# Mutations in a minibinder against a Bacillales ABM domain protein

The target was an ABM domain-containing protein from Bacillales. Its binding site covered one face of a β-sheet, the exposed edge of the last strand, and the nearby chain ends.

Target sequence: MHICFAEYKISPEYREPYLAYTGNLLASGKYESLTLYEGTDQPCLFVEVWTAGSAEEAEQIKEERCDERSSWYRVSSWIDGGAAKMHVWTFRPVQP

Starting minibinder, 86 residues: GEVDWYFEFEGTLNKGETAIIRLARIGDRVIVTGAEFNGVDFAPSSIPSRLRDALSRAMERDDENAIAVALFYIVRFMREAIEAAQ

Here is the predicted structure of the unmutated complex.
Amino acid sequence: MHICFAEYKISPEYREPYLAYTGNLLASGKYESLTLYEGTDQPCLFVEVWTAGSAEEAEQIKEERCDERSSWYRVSSWIDGGAAKMHVWTFRPVQP
Amino acid sequence: GEVDWYFEFEGTLNKGETAIIRLARIGDRVIVTGAEFNGVDFAPSSIPSRLRDALSRAMERDDENAIAVALFYIVRFMREAIEAAQ
């Protein structure tokens, strides 16, 4: 199981336009590997979960998500602290 | 009661930071045995039990999305703990 996740806090004043924008992207059907979560006890804390079939696919997703041309990168204008506070991780399983 | 296998999740941030979350399976149960963030070790007792338990339950039911969310919360906790100590 390989994962890419992007996590950030959206400035509360921009929560509504953020949800409208990302809701439209999710409704497009182009992002079937993606699920979006908001913290239930931490409003405006969002996590994008992108599932991948390999470590290489997860790294490719991370590279594309961090590309300024990505439709999802544009949420950075709403992040509390700006793009520098957008954290994109890849995780891979390892047996020691 | 013996460990059936040991397992790790290794994570890499787009800025180069790293994380490791260590797990063991004992029968049908999974427990968090340790973690680290950028080489700083965290004993399992230093991670809130609610966060460890969320990852354990997600692993036990093989729920990929729940695993990802649980990893996120542990990683966020470790990052914040290191920042608070500085």

All structures here were predicted, and the binding outcomes were computed from their interfaces rather than measured.

In the starting model, the binder's first strand and the following loop made backbone hydrogen bonds with target V88, T90, R92 and V94. The binder's second helix lay across the sheet, setting F72 against target F5, E7, L45 and V47, and V75 against target W89 and F91. Each mutant was made from the best design so far and ranked against it.

## F9E

Binder F9, in the first strand, packed against target M1, F91 and P93, and was replaced by glutamate. The call for F9E was that predicted binding went sharply down.

The mutant could not be placed reliably on the target. The likely reason was that a carboxylate is costly to bury among methionine, phenylalanine and proline side chains, which offer nothing to replace its water. The starting design was kept.

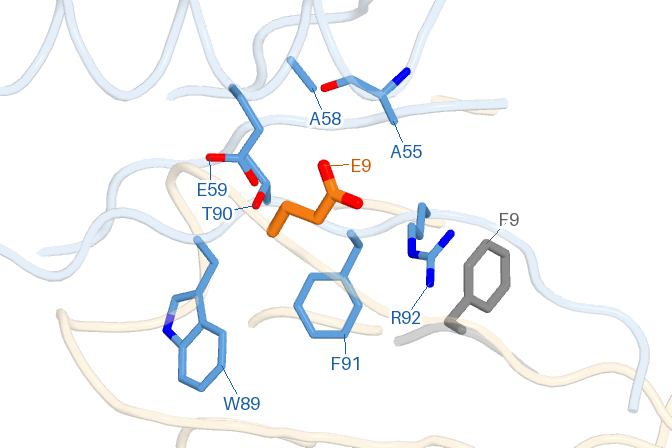
F9E overlaid on the earlier pose near target W89, T90, F91 and R92, with the old side chain in gray, the new one in orange and target residues in blue. In every panel, a dashed line is a polar contact in that particular model; the text goes by what most predictions agree on, which may be fewer bonds.

## T12I and E64P

Binder T12, in the first strand, used its backbone to hydrogen-bond with target T90 and K62, while binder E64, in the second helix, rested against target M1. For the mutant carrying T12I and E64P, the computed verdict was a severely impaired binder.

No dependable pose emerged. Proline lacks an amide hydrogen and may have disturbed the helix, or isoleucine may have suited the polar spot near target K62 poorly. Their effects could not be separated, and neither mutation was retained.

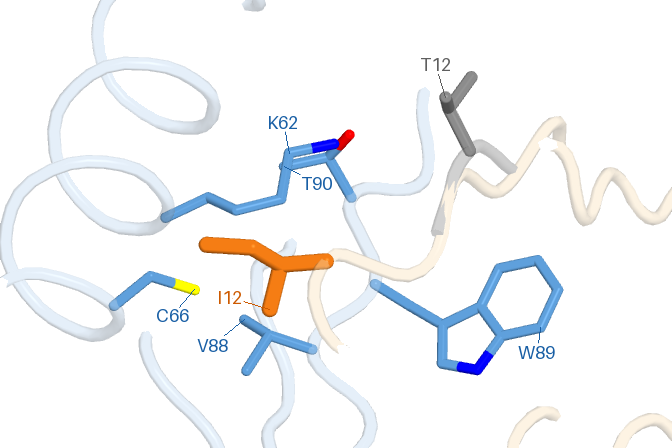
T12I overlaid on the earlier pose, with target K62, C66, V88, W89 and T90.

## E8L

Binder E8, in the first strand, paired its backbone with target V94 and touched target P96. With E8L made, binding was predicted to be comparable to that of the starting design.

Leucine preserved the backbone bond and the P96 contact, and added packing against V94. That extra nonpolar contact seemed to be worth little, perhaps because the position worked mainly through its backbone. E8 stayed.

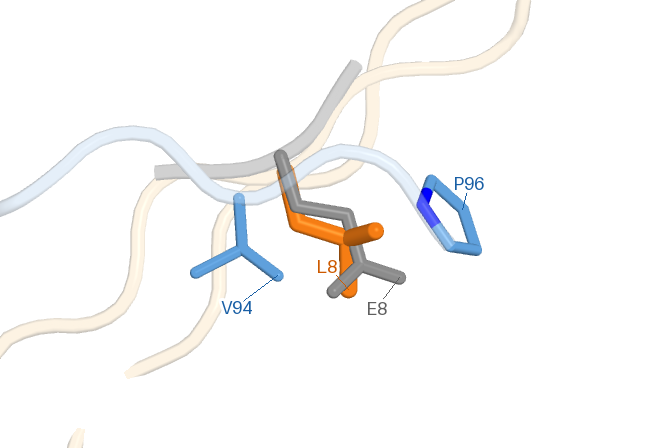
E8L beside target V94 and P96.

## N14S

Binder N14, in the loop after the first strand, lay against target K62, C66 and V88, and bonded to the V88 backbone through both its main chain and its side chain. The calculations indicated that N14S strongly disfavored complex formation.

Serine held only the main-chain bond. Binder T12 also lost its bond to target K62, and binder E8 its contact with target P96. Serine was probably too short to span the space toward the target's helix, and the mutation was dropped.

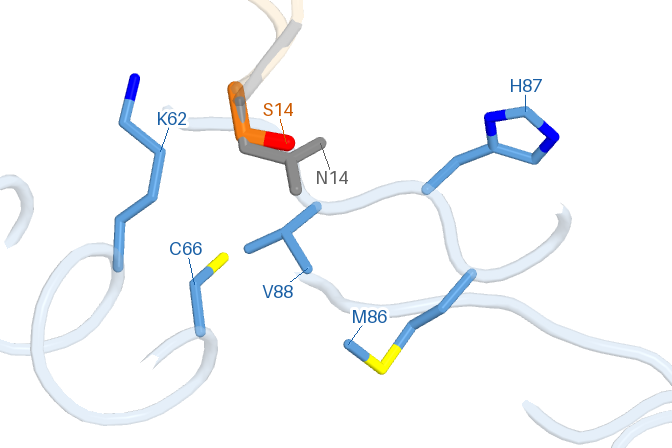
N14S with target K62, C66, M86, H87 and V88.

## L13V

Binder L13 ended the first strand and contacted target H87, V88 and W89. L13V gave what was predicted to be a much poorer binder than the best design so far.

The complex was too uncertain for new contacts to be read. Valine branches at the β-carbon, and bulk so near the backbone may have interfered where the strand ran into the loop. The starting design remained in place.

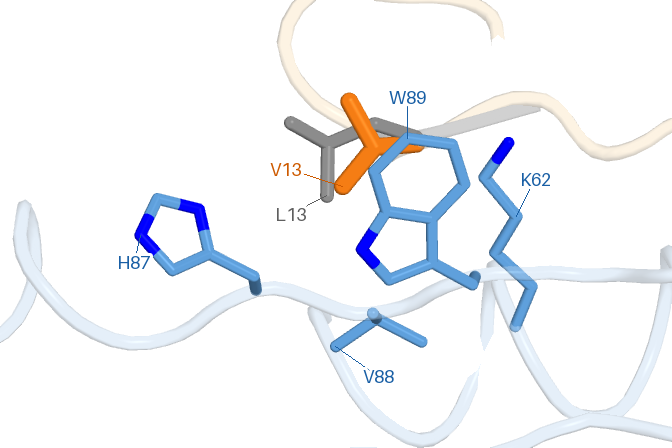
L13V with target K62, H87, V88 and W89.

## R76T

Binder R76, on the second helix, formed a salt bridge with target E7 and leaned on target L45. Against the best design so far, R76T was predicted to leave a poorer binder.

Threonine only grazed E7, and binder N14 lost its packing against target K62. A short, neutral side chain presumably could not replace arginine's reach and polar tip. Arginine was retained.

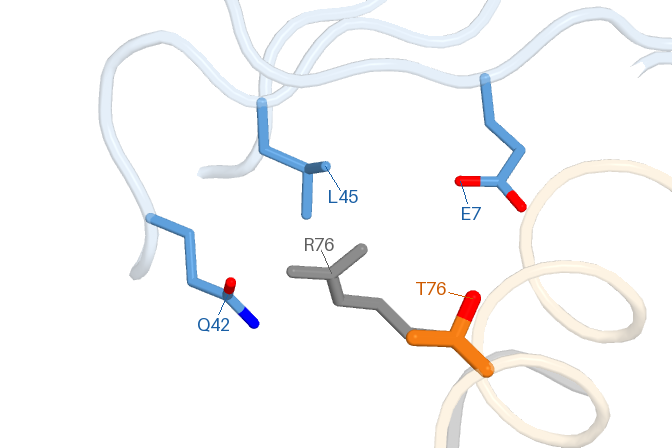
R76T with target E7, Q42 and L45.

## F9M

Here methionine replaced binder F9, the first-strand ring that sat against target M1, F91 and P93. The call for F9M was that predicted binding went up by a large margin.

Methionine packed against target F91, R92 and P93. On the second helix, binder N65 gained a hydrogen bond to target Y37 and binder I67 reached target I3, although binder E8 and I21 lost their packing against target P96 and F91, respectively. Taken with F9E, this suggested a site suited to nonpolar side chains, where a flexible one let the helix settle better than a rigid ring did. The F9M mutant became the best design so far.

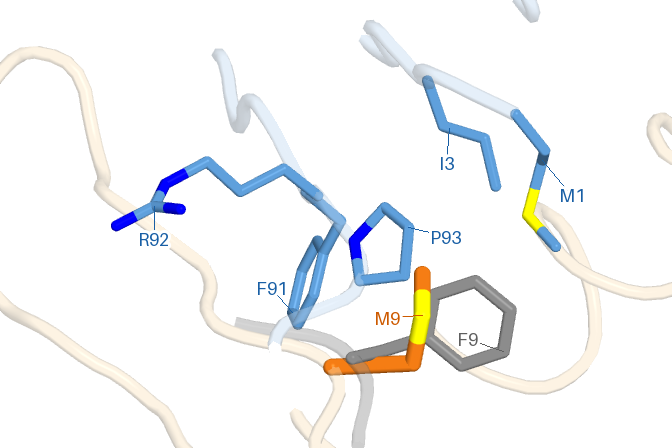
F9M among target M1, I3, F91, R92 and P93.

## R76N

In the F9M background, binder R76 still touched target L45, but its polar partner was now target Q42. For the R76N mutant, the predicted verdict was a greatly impaired binder.

Asparagine made no persistent contact, and the binder shifted on the target. Binder K15 lost its contact with target A84, and binder N65 its bond to target Y37. As with threonine, the side chain was probably too short to anchor this part of the helix. R76 stayed.

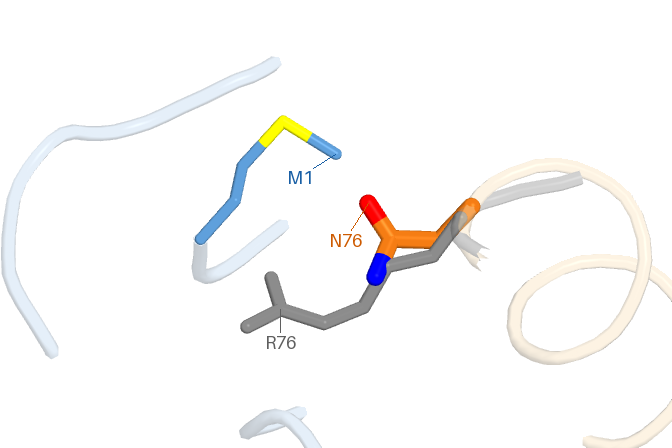
R76N, with the earlier binder overlaid on the new pose and target M1 drawn.

## N14L

Leucine replaced binder N14, the loop residue that bonded to the target V88 backbone and packed against target K62, C66 and V88. With N14L made, binding was expected to be comparable to that of the best design so far.

Leucine gave up the V88 interactions but still touched K62 and C66. Binder T12 gained hydrogen bonds to target K62 and T90, and binder R79 one to target H87, while binder K15 left target A84. Set beside N14S, this suggested that a side chain long enough to reach the target's helix could do without the amide. The mutation was not carried forward.

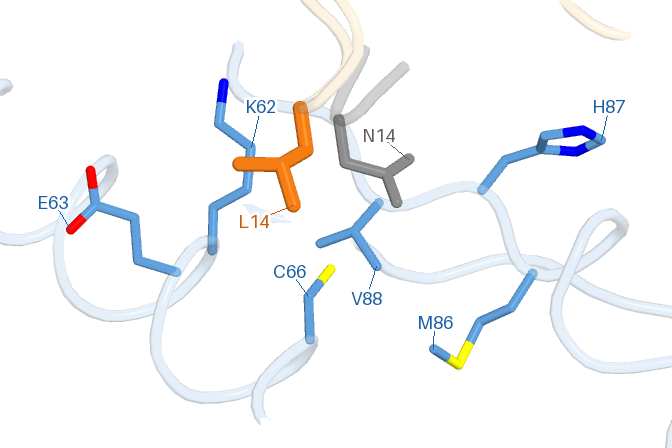
N14L with target K62, E63, C66 and V88.

## L13V and V75M

Binder L13 lay against target H87, V88 and W89, and binder V75, on the second helix, against target W89 and F91. The calculations indicated that L13V with V75M heavily disfavored complex formation.

The models gave no trustworthy placement. L13V alone had done similar damage in the starting design and could have been enough here, so little could be concluded about methionine at position 75 except that it brought no rescue. Both mutations were left behind.

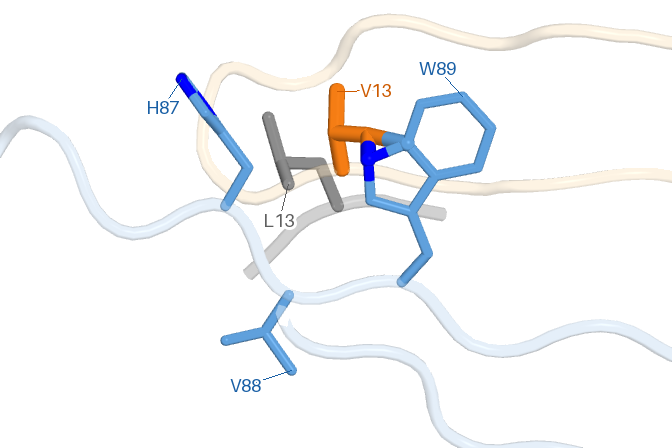
L13V in the double mutant, with target H87, V88 and W89.

## N65I

Binder N65, on the second helix, was hydrogen-bonded to target Y37. N65I yielded a binder predicted to be far poorer than the best design so far.

Isoleucine packed against Y37, but its side chain could not form a hydrogen bond. The polar contact may have helped position the helix, and β-branched residues also tend to fit helices less comfortably than their unbranched counterparts. N65 was kept.

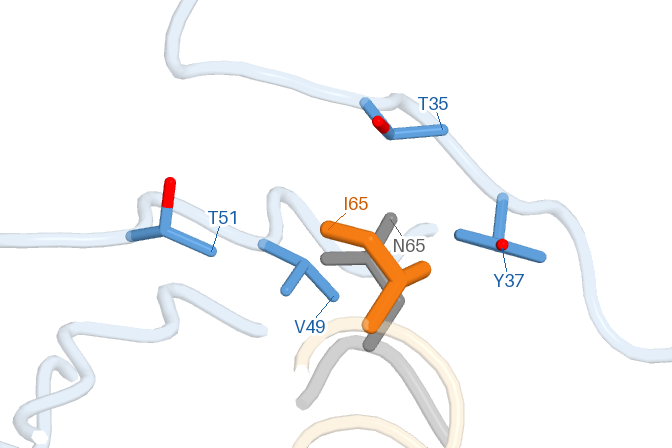
N65I with target T35, Y37, V49 and T51.

## W5E and L51Y

Binder W5, early in the first strand, only brushed target Q95, and binder L51, in the first helix, had no consistent target contact. Against the best design so far, W5E with L51Y was predicted to make a better binder.

Glutamate packed against Q95 and hydrogen-bonded to it, while tyrosine remained off the interface. A polar partner plausibly suited the glutamine better than an indole did, but L51Y could have acted through the binder's fold, so neither could be credited alone. Both joined F9M in the best design so far.

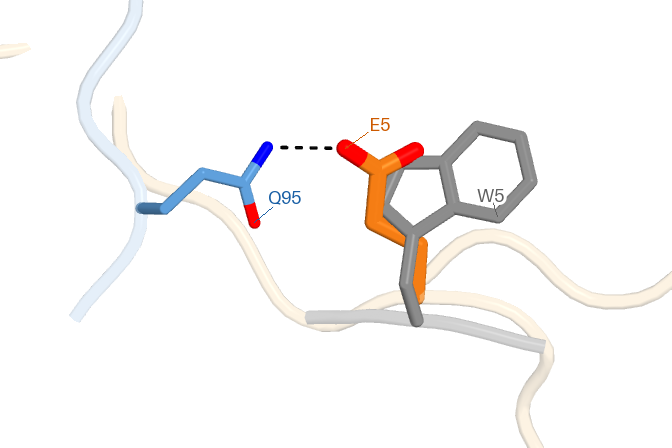
W5E beside target Q95.

## Y6F

Binder Y6, in the first strand, now made only glancing contact with target Q95 and P96. The call for Y6F was that predicted binding stayed flat.

Phenylalanine touched the same residues just as lightly, and binder E8 picked up packing against target V94. The hydroxyl apparently contributed little at this rim of the interface. Y6 remained.

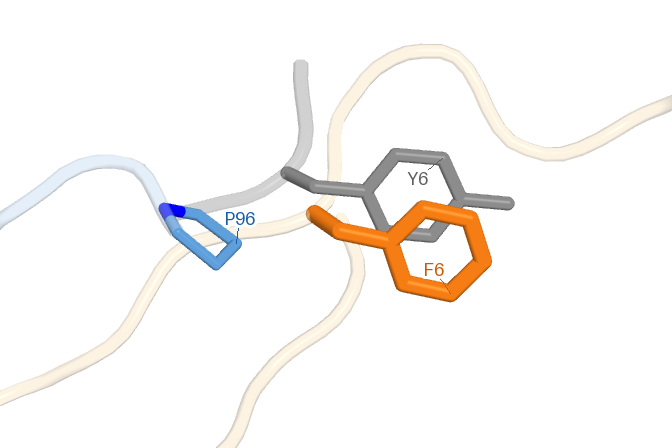
Y6F beside target P96.

## E5D

Binder E5 lay against target Q95 and hydrogen-bonded to it. For the E5D mutant, the computed verdict was an equivalent binder.

Aspartate, one methylene shorter, lost the packing but preserved the bond, suggesting that either carboxylate could serve. E5 was kept.

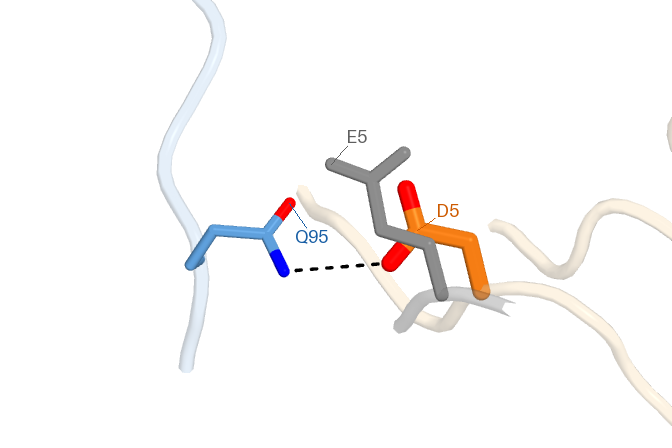
E5D beside target Q95.

## L13S

Serine replaced binder L13, which had packed against target H87, V88 and W89 from the end of the first strand. With L13S made, binding was predicted to be better.

Serine touched only W89, but its neighbors rearranged. Binder T12 gained a hydrogen bond to target K62. Binder N14 lost its packing against K62 and bonded to the target M86 backbone, while binder K15 moved its bond from that backbone to that of target A83. A small, unbranched residue may have freed the loop to form these bonds, which would also fit the poor showing of β-branched valine. L13S was carried forward.

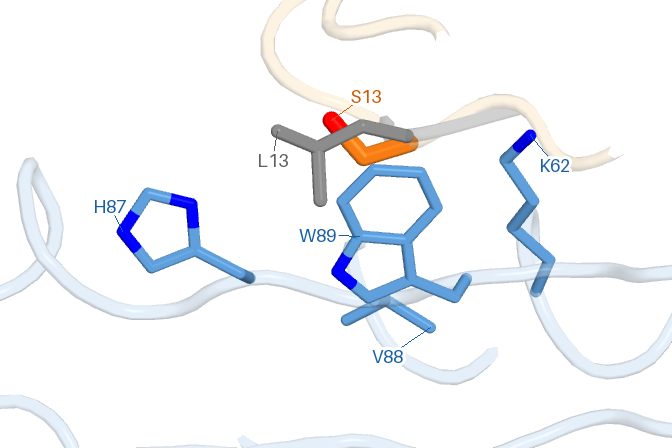
L13S with target K62, H87, V88 and W89.

## E5D and I21V

Binder E5 was hydrogen-bonded to target Q95, and binder I21, in the second strand, scarcely reached target F91. E5D with I21V gave a binder predicted to be on par with the best design so far.

Aspartate again held the bond, valine made no regular target contact, and binder A68 gained packing against target I3. The contact from I21 was probably too marginal to be missed. Neither mutation was adopted.

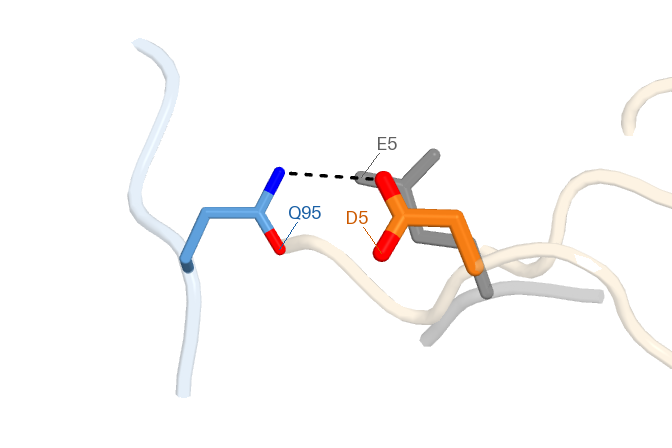
E5D in the double mutant, beside target Q95.

## The design with W5E, F9M, L13S and L51Y

The best design overall carried W5E, F9M, L13S and L51Y. It ranked far above the start in predicted binding, and its interface was modelled with confidence.

Final sequence: GEVDEYFEMEGTSNKGETAIIRLARIGDRVIVTGAEFNGVDFAPSSIPSRYRDALSRAMERDDENAIAVALFYIVRFMREAIEAAQ

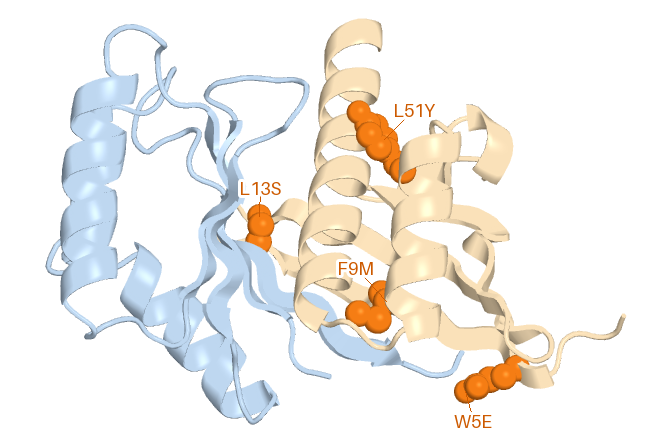
The whole final complex, with the target in pale blue, the binder in pale orange and the side chains that differ from the start as orange spheres.

## What the target wanted from a binder

The predictions favored a strand paired along the target's edge from V88 to V94, with binder E10 forming a salt bridge to target R92, and a helix covering the sheet. Binder L71, F72 and V75 supplied much of the helix's nonpolar face, binder A19 and F37 helped cover target W89, and binder R79 paired with target E7. These roles rested on modelled contacts, since none of those residues was mutated alone.

Among the binder positions varied, the predictions favored flexible, nonpolar methionine at 9, small serine at 13, and enough length at 14 to reach target C66, whether from asparagine or leucine. On the helix they favored asparagine at 65, bonded to target Y37, and a long arginine at 76, reaching target L45 and a polar partner. Either acidic residue served at 5, in designs that also carried Y51, and the substitutions tried at 6, 8 and 21 made little difference.

The predictions argued against a carboxylate at 9, valine at 13, serine at 14, isoleucine at 65, short side chains at 76, and the pairing of T12I with E64P.